# Tuning a minibinder against a putative AdoMet-dependent methyltransferase

The surface this binder covers runs across several strands of the target, along a neighbouring helix and out over a series of loops, mixing aliphatic and aromatic side chains with charged ones. The target is a putative AdoMet-dependent methyltransferase from the Terrabacteria group, possibly a single domain of it, and the binder is an 83-residue miniprotein.

Target sequence: MATIKVLDIGFGTGVLTKKLYDDGYEIYGIDFSRKMLEIAKDKMPSAKLHQYDFSKGLPKELENIQFDYIISTYAMHHLEDKDKIKFINKLKKQLFNDGEIIIGDIAFETRALLEQCKIKTGEWDDEEIYIVFDELKKIFPKEDISFTTISHCAGIIQLKNYPNLYL

Starting binder: RWRRRFLRSDRRRRRRASGSRGGGRTSDGRRESRRRILDVVEDFLDLVAEETRKEGAYSPEEVPAFFYRFQFYLRREERRRRR

Computed backbone of the complex, before any changes:
Amino acid sequence: MATIKVLDIGFGTGVLTKKLYDDGYEIYGIDFSRKMLEIAKDKMPSAKLHQYDFSKGLPKELENIQFDYIISTYAMHHLEDKDKIKFINKLKKQLFNDGEIIIGDIAFETRALLEQCKIKTGEWDDEEIYIVFDELKKIFPKEDISFTTISHCAGIIQLKNYPNLYL
Amino acid sequence: RWRRRFLRSDRRRRRRASGSRGGGRTSDGRRESRRRILDVVEDFLDLVAEETRKEGAYSPEEVPAFFYRFQFYLRREERRRRR
Repeated sequence: MATIKVLDIGFGTGVLTKKLYDDGYEIYGIDFSRKMLEIAKDKMPSAKLHQYDFSKGLPKELENIQFDYIISTYAMHHLEDKDKIKFINKLKKQLFNDGEIIIGDIAFETRALLEQCKIKTGEWDDEEIYIVFDELKKIFPKEDISFTTISHCAGIIQLKNYPNLYL
Repeated sequence: RWRRRFLRSDRRRRRRASGSRGGGRTSDGRRESRRRILDVVEDFLDLVAEETRKEGAYSPEEVPAFFYRFQFYLRREERRRRR
């Protein structure tokens, strides 16, 4: 019986990932920071963790591995919109059938909600690019993709693989 | 206290761990794993949202710096508890 494989994009010190590791999932991860890798490896000595700049895609060690789940928390806002799309498409190719990408990040369901947040907080750095779900959905119109609001500035995006491969 | 929510006493995590050993790639195991992984992600985002509000980091642009420091704080708390 094959074990559930989870890839964590930007695993940080492993606070979230450790919970899944302790549940017995097969953990893979990438993070740009060598320091983060060292800390996370201490927590999860059997996890397959790599130092890698995911703005460049995935490391070669992972390219032939399929995952049941790919998660990313508070890591995607470092990518510009075009790079987010490109990276998500790369990740989709790494999913098993019925696999899923789960992104928890600074995100808004609509542009209007982003604008409401901008007004309420006053100062806003226009250089920061945040996920706007209804715009992302337009880019992936045939995908099974959904949004769950967590806070005024955070949400979870879920993208399920291969709804179109029933053909 | 926020660190209790995430460090040791997660009743949903304990219940799912006792009912599934990491879940196999069967239909039932995949559904169980999906729910567990979503719960963990949701709980983490809820924690970060609550803690950024307490620290006065209400603006989205302040969240990354807070998140970076927060991870190191949790690491120190975890090491303290292992002793």

All structures and binding outcomes here come from computational prediction, and none has been measured in an assay.

In the starting model, binder helix 3 lies across target L16, L20, Y69, I102 and I156, while helix 4 passes target W124, Y74, T13 and I39. Helix 1 and the connecting loops add contacts around the edges. Each trial mutates the working design, meaning the best sequence so far, and is compared with it. Mutations are always in the binder.

## Trial 1: E42L and F72L

E42 in helix 3 rests against target I156, and F72 in helix 4 sits among target T13, K35, M36 and I39. Changing both to leucine gives a poorer predicted binder.

L42 only grazes target I150 and I156, and L72 keeps no steady contact. The binder shifts, pulling its F6 away from target V15 and K19. Leucine may be too short to replace the ring at 72, though either mutation could be responsible.

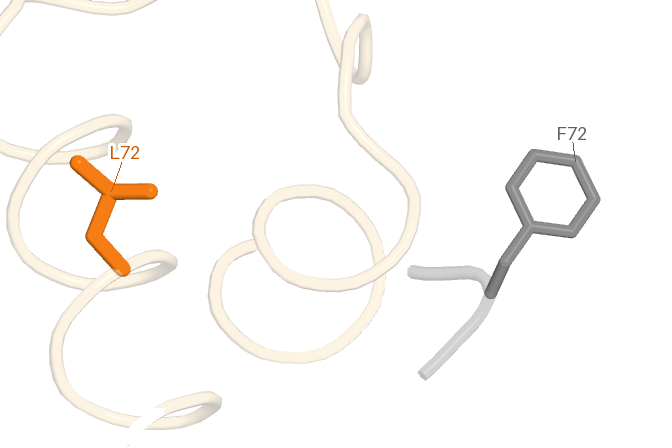
F72L with the old binder overlaid on the new pose, old side chain gray and new orange; target residues, blue in these close-ups, are too distant to be drawn. Here and below, any dashes link polar atoms that lie close in one sampled model; a bond that most other predictions lack is treated as absent in the text.

## Trial 2: F6A and E42L

F6 in helix 1 lies against target V15 and K19, with a backbone hydrogen bond to K19. It becomes alanine, while E42, beside target I156, again becomes leucine. The pair is expected to hurt.

A6 makes no lasting contact and L42 again only brushes the surface. The pose moves, and binder Y58 loses target H152. Removing the ring probably loosens helix 1, but E42L may contribute too.

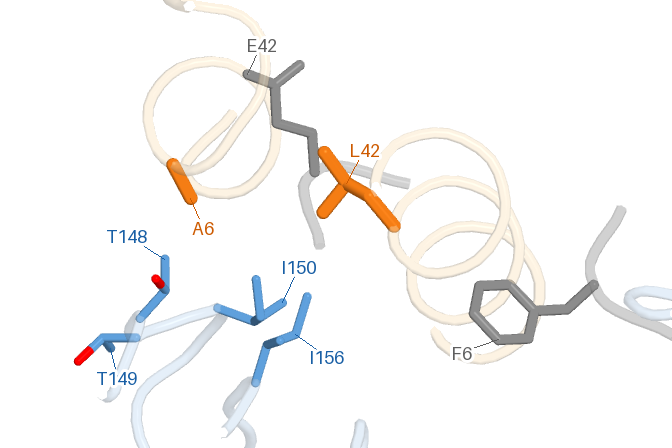
F6A and E42L near target T148, T149, I150 and I156, with the old binder overlaid on the new pose.

## Trial 3: L38K and E78Q

L38 in helix 3 touches target I102 and Q158, and E78 in helix 4 forms a salt bridge with target K43. The variant with lysine and glutamine comes out behind in the prediction.

K38 keeps Q158 but loses I102, Q78 has no steady partner, and the pose shifts. Giving up a hydrophobic contact and a charge pair could each explain the result.

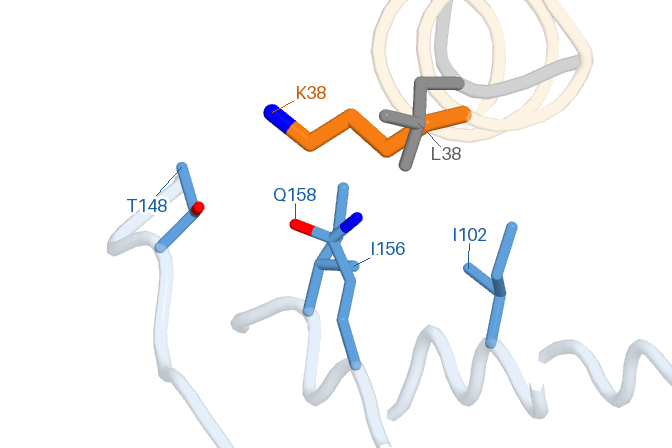
L38K with target I102, T148, I156 and Q158.

## Trial 4: R36H and F44Y

Both positions are in helix 3. R36 forms a salt bridge with target D23 and leans on target Y25, while F44 contacts target V15, L16 and T73. The predicted effect of the two mutations is negative.

H36 hydrogen-bonds to D23 and Y25, and Y44 adds target Y74 to its neighbours. However, the pose shifts and binder R25 loses its backbone bond to target A2. Local gains apparently fail to offset the lost salt bridge or the altered seating.

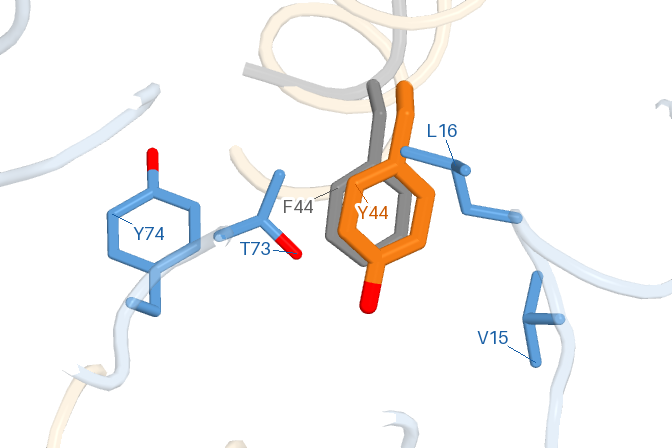
F44Y with target V15, L16, T73 and Y74.

## Trial 5: F44Y and E78H

F44, against target V15, L16 and T73, again gains a hydroxyl, this time as histidine replaces E78, the partner of target K43. This combination is disfavored by the calculation.

H78 finds no stable contact. Y44 reaches target Y74 as before, but the binder moves and its 58–59 loop leaves target H152 and T121. F44Y and removal of the acid at 78 have now each appeared twice in weaker predicted designs, so both are suspect, although neither is isolated.

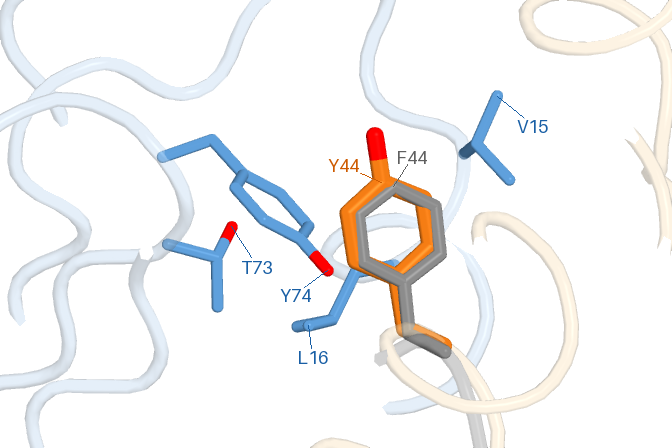
F44Y among target V15, L16, T73 and Y74.

## Trial 6: G22R, L38T and V48Y

Loop residue G22 makes a backbone hydrogen bond with target D23. In helix 3, L38 touches target I102 and Q158, and V48 touches target Y74. Mutating all three gives a much poorer predicted binder.

The complex cannot be placed reliably, so there are no new contacts to interpret. Two much larger side chains and a helix-unfriendly threonine offer several possible causes.

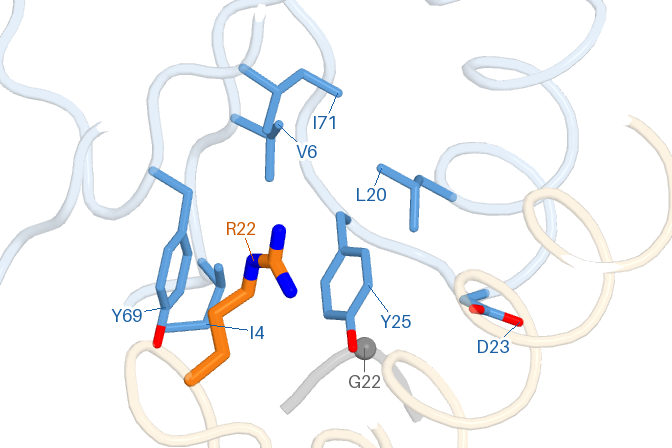
G22R, with the variant overlaid on the earlier pose, near target I4, V6, L20, D23, Y25, Y69 and I71.

## Trial 7: R14Q, A17M and L45M

R14 and A17 in helix 2 have no steady target contacts. L45 in helix 3 nestles among target T73, Y74, G104, I150 and I156. The triple mutant comes out ahead in the prediction and becomes the working design.

Q14 hydrogen-bonds to the backbone of target D22, and M17 reaches target Y25. M45 trades T73 for target D105 while retaining the other neighbours. Flexible methionine may suit this pocket, but the newly engaged helix 2 could equally explain the gain.

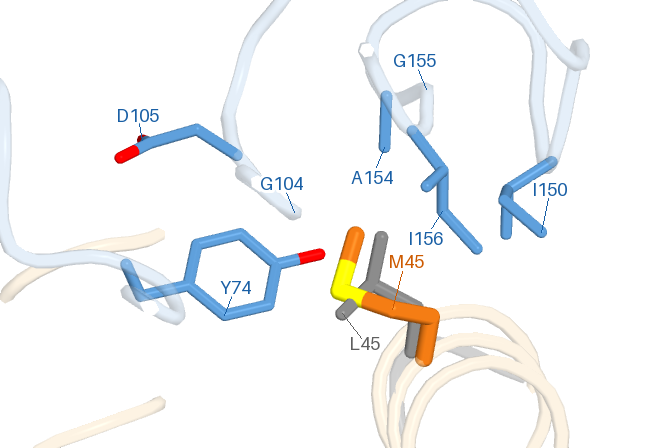
L45M with target Y74, G104, D105, I150, A154, G155 and I156.

## Trial 8: F6I and G23Y

F6 covers target V15 and K19, while loop residue G23 now only skims target I4. Introducing isoleucine and tyrosine is expected to hurt binding.

Y23 bonds to the I4 backbone and lies against target Y25, but I6 makes only a glancing contact with K19. As with alanine, losing the aromatic ring at 6 is a plausible cost, though replacing a loop glycine may also matter.

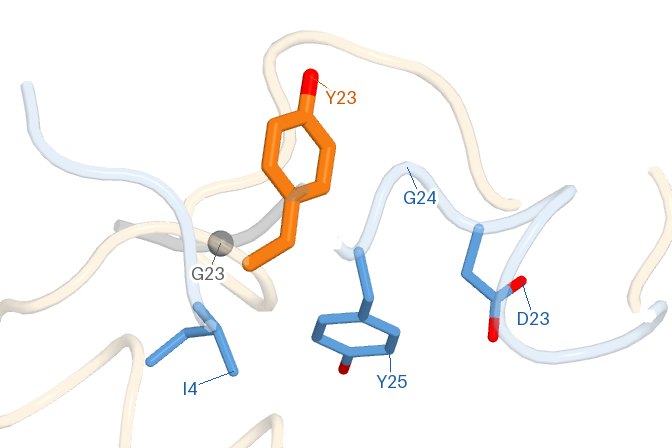
G23Y with target I4, D23, G24 and Y25.

## Trial 9: A49L and Q71Y

A49 in helix 3 lightly touches target I150 and S151, and Q71 in helix 4 hydrogen-bonds to the backbone of target T13. With both enlarged, the design falls behind in the prediction.

L49 brushes a wider area without settling into it, Y71 has no steady contact, and the pose shifts. The ring probably cannot reproduce the bond made by the glutamine amide.

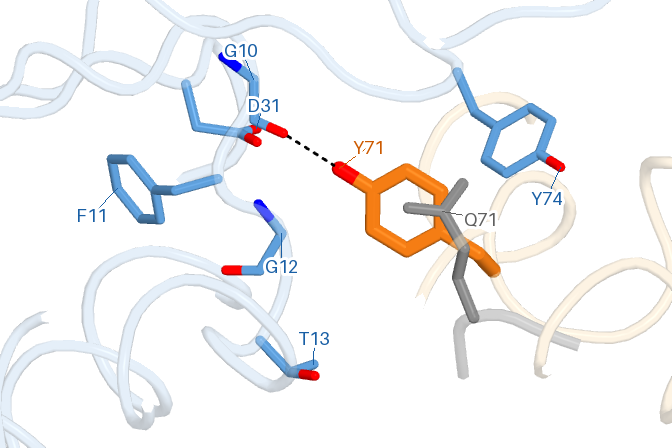
Q71Y near target G10, F11, G12, T13, D31 and Y74, with the old binder overlaid on the new pose.

## Trial 10: G22A and Y58S

Both are loop residues. G22 lies loosely by target I4, D23, G24 and Y25, while Y58 contacts target K120 and H152 and bonds to H152 through its backbone. The predicted effect is roughly neutral, and the working design stays.

A22 sits more firmly against D23, G24 and Y25. S58 loses the ring's packing but keeps the backbone bond. Either that ring contributes little or the two changes cancel.

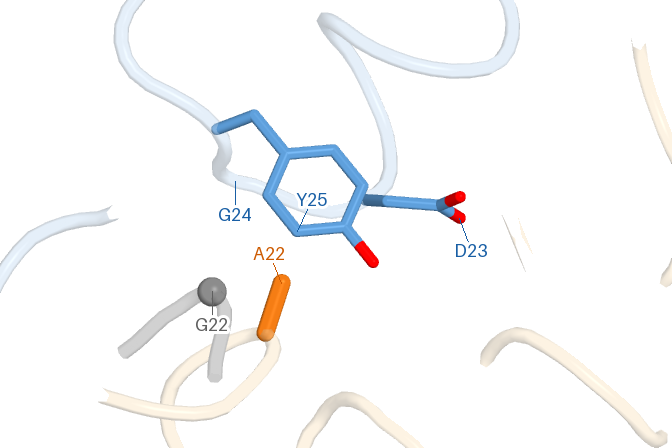
G22A with target D23, G24 and Y25.

## Trial 11: R75S and R79E

In helix 4, R75 lies against target I39 and R79 has no steady partner. Replacing them with serine and glutamate yields a better predicted binder, and both mutations are carried forward.

S75 touches target T13 and hydrogen-bonds to target K43, and binder Q71 adds a backbone bond to T13. Removing positive charge near K43 may help. E79 lands near target D42, a like-charge pairing that does not itself explain the improvement.

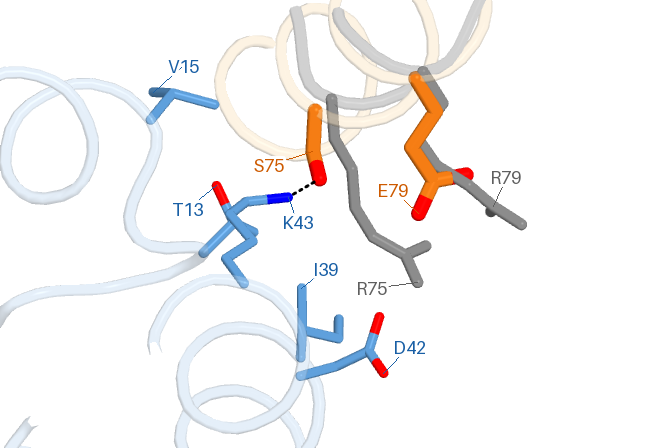
R75S and R79E with target T13, V15, I39, D42 and K43.

## Trial 12: I37V and V63I

I37 in helix 3 contacts target L20, Y25 and Y69, and V63 in helix 4 contacts target Y74 and I106. Exchanging the residue types leaves predicted binding about the same, so neither mutation is kept.

V37 loses Y25 but holds L20 and Y69, while I63 keeps the same partners. Both sites seem to tolerate a one-carbon change that preserves a branched hydrophobic side chain.

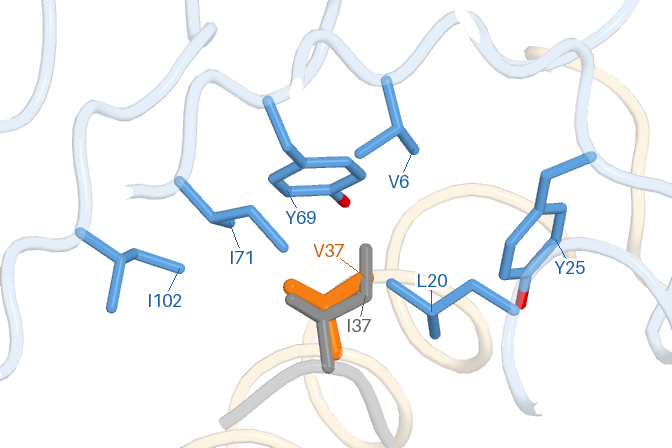
I37V with target V6, L20, Y25, Y69, I71 and I102.

## Trial 13: S33D, I37A and M45F

All three lie in helix 3. S33 touches target I4 and Y25 and hydrogen-bonds to target Y69, I37 contacts target L20, Y25 and Y69, and M45 fills the pocket around target Y74, G104 and I156. The calculation strongly disfavors this set.

D33 disengages, A37 retains only Y69, and F45 loses target D105 and I156. Binder R25 also loses its bonds to the backbone of target A2 and T3. Alanine probably underfills a site where valine suffices, while the added charge and rigid ring may compound the problem.

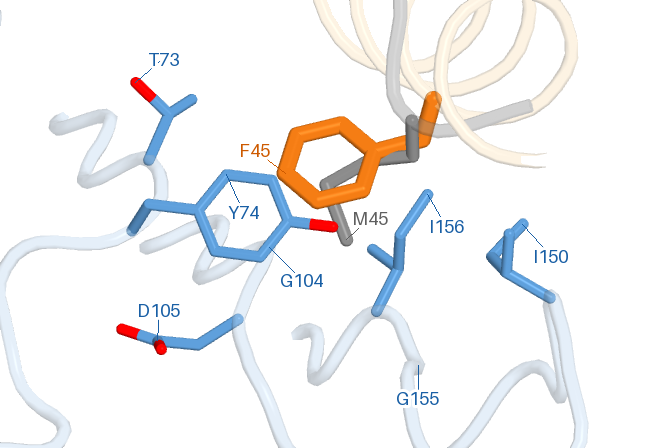
M45F with target T73, Y74, G104, D105, I150, G155 and I156.

## Trial 14: R21N, F44S and F67Y

Loop residue R21 hydrogen-bonds to the backbone of target D22, F44 rests on target L16 and T73, and F67 in helix 4 meets target Y74. The predicted effect of mutating them is strongly negative.

N21 loses its bond and S44 keeps only L16, although Y67 contacts both T73 and Y74. A gap left by the ring at 44 is a likely contributor. Together with the tyrosine variants, this suggests that phenylalanine has the appropriate size and polarity there.

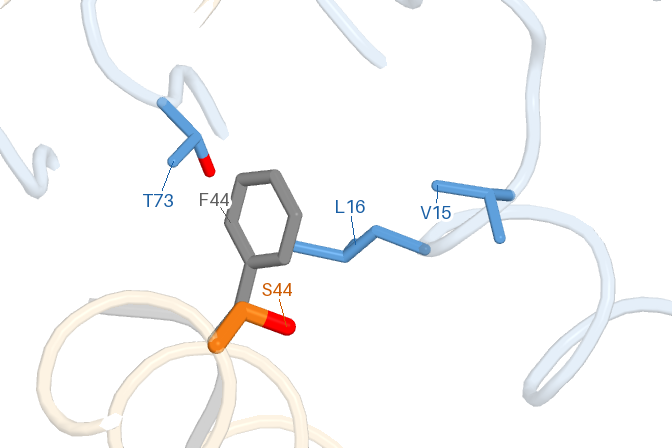
F44S with target V15, L16 and T73.

## Trial 15: F67E and Q71D

F67 lies against target Y74, while Q71, one turn along helix 4, touches and hydrogen-bonds to target T13. Making both acidic puts the design far behind in the prediction.

E67 has no steady contact. D71 still bonds to T13 and touches target G12, but glutamine's backbone-mediated bonds are gone. Losing aromatic packing and bringing neighbouring negative charges to an uncharged patch probably both carry a cost.

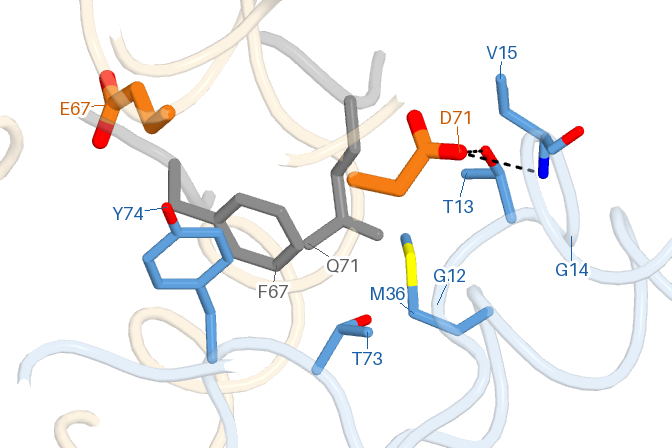
Q71D and F67E with target G12, T13, G14, V15, M36, T73 and Y74.

## Trial 16: V40K and P64L

V40 in helix 3 touches target L16, K19 and L20, and P64 in helix 4 touches target H77 and I106. Lysine and leucine here are favored by the calculation, and both join the working design.

K40 lies along K19 and L20 and forms a salt bridge with target D23, although binder D10 loses its bridge to K19. L64 adds target Y74 to its contacts. The new charge pair, fuller packing and removal of a proline from a helix could all contribute.

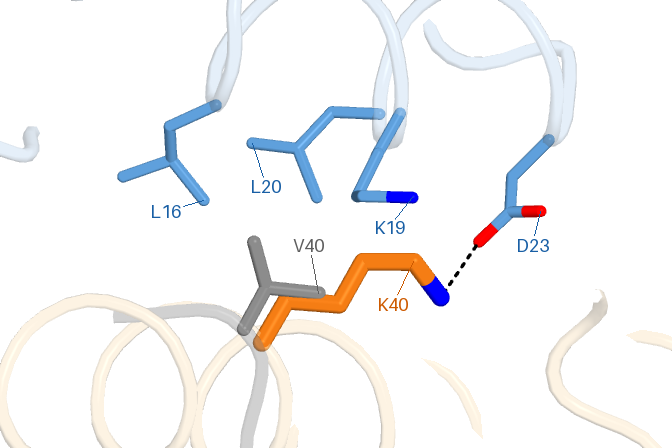
V40K with target L16, K19, L20 and D23.

## Trial 17: G24S, E42A and F72Y

Loop residue G24 grazes target A2 and I4, E42 rests on target I156, and F72 contacts target T13, K35, M36 and I39. The three mutations make little predicted difference and are not adopted.

S24 reaches target M1, A42 nearly loses I156, and Y72 preserves all of phenylalanine's partners. Position 72 appears to accept either ring. Glutamate at 42 seems dispensable, so the earlier E42L results may reflect leucine's shape or the accompanying mutations.

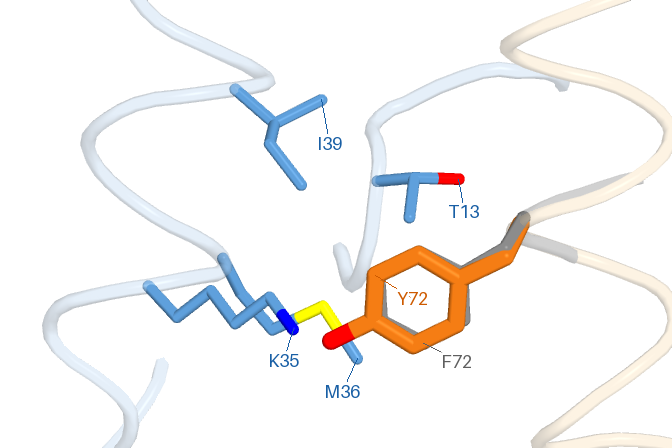
F72Y with target T13, K35, M36 and I39.

## Trial 18: G24M and L38P

G24 sits loosely beside target A2 and I4, and L38 contacts target I102 and Q158. Substituting methionine and proline produces a far poorer predicted binder.

Neither new residue holds a contact, the pose shifts, and binder R34 loses its salt bridge with target E100. Proline lacks a backbone NH and probably distorts helix 3, besides removing leucine's packing, although G24M cannot be excluded as a cause.

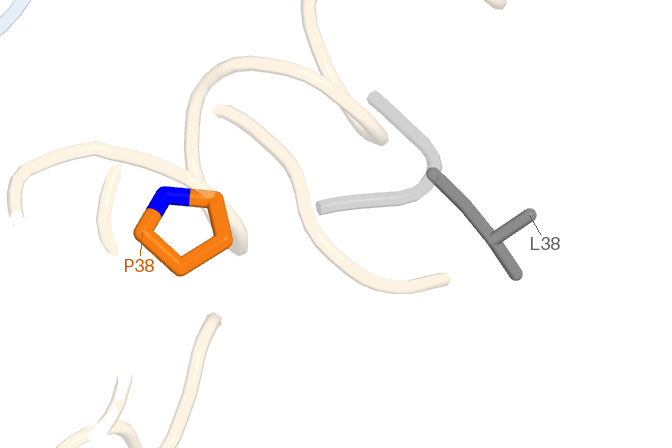
L38P with the old binder overlaid on the new pose and no target residue near enough to be drawn.

## The resulting design

The best design comes from trial 16 and carries R14Q, A17M, V40K, L45M, P64L, R75S and R79E. It is a much better predicted binder than the start, with a confidently modelled interface. Q14 and M17 no longer make steady target contacts in this model.

Final binder: RWRRRFLRSDRRRQRRMSGSRGGGRTSDGRRESRRRILDKVEDFMDLVAEETRKEGAYSPEEVLAFFYRFQFYLSREEERRRR

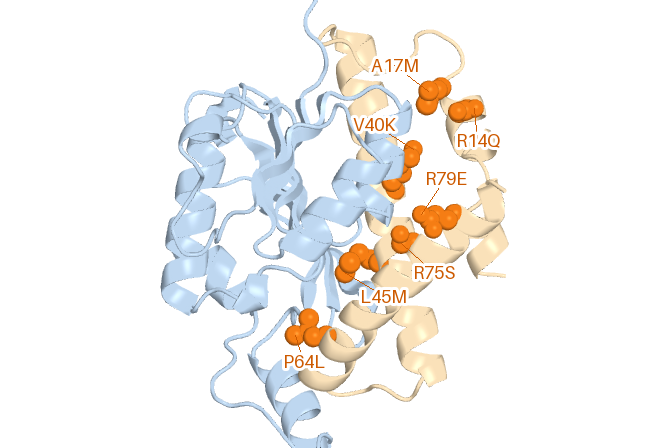
The final complex, with the target pale blue, the binder pale orange and side chains that differ from the start as orange spheres.

## What this target wants from a binder

Because every trial combines mutations, preferences at single positions are inferences. The predictions favor a hydrophobic face on helix 3: isoleucine or valine at 37 against target L20 and Y69, leucine at 38 against target I102, phenylalanine at 44 against target L16 and T73, and methionine at 45 between target Y74 and I156. On helix 4, they favor L64 and F67 against target Y74, and an aromatic ring at 72 over target M36 and I39. Binder F6 is best kept against target V15 and K19.

Around that core, the favored designs use complementary polar groups. Binder R36 and K40 pair with target D23, R25 and R30 with target D68, and R34 with target E100. Binder Q71 bonds to target T13, while S75 and E78 meet target K43.

The predictions argue against stripping back the hydrophobic anchors, adding a hydroxyl to the ring at 44, making 67 and 71 acidic, removing the acid at 78, or putting proline into helix 3. Extra local contacts are not enough if the binder loses its seating elsewhere.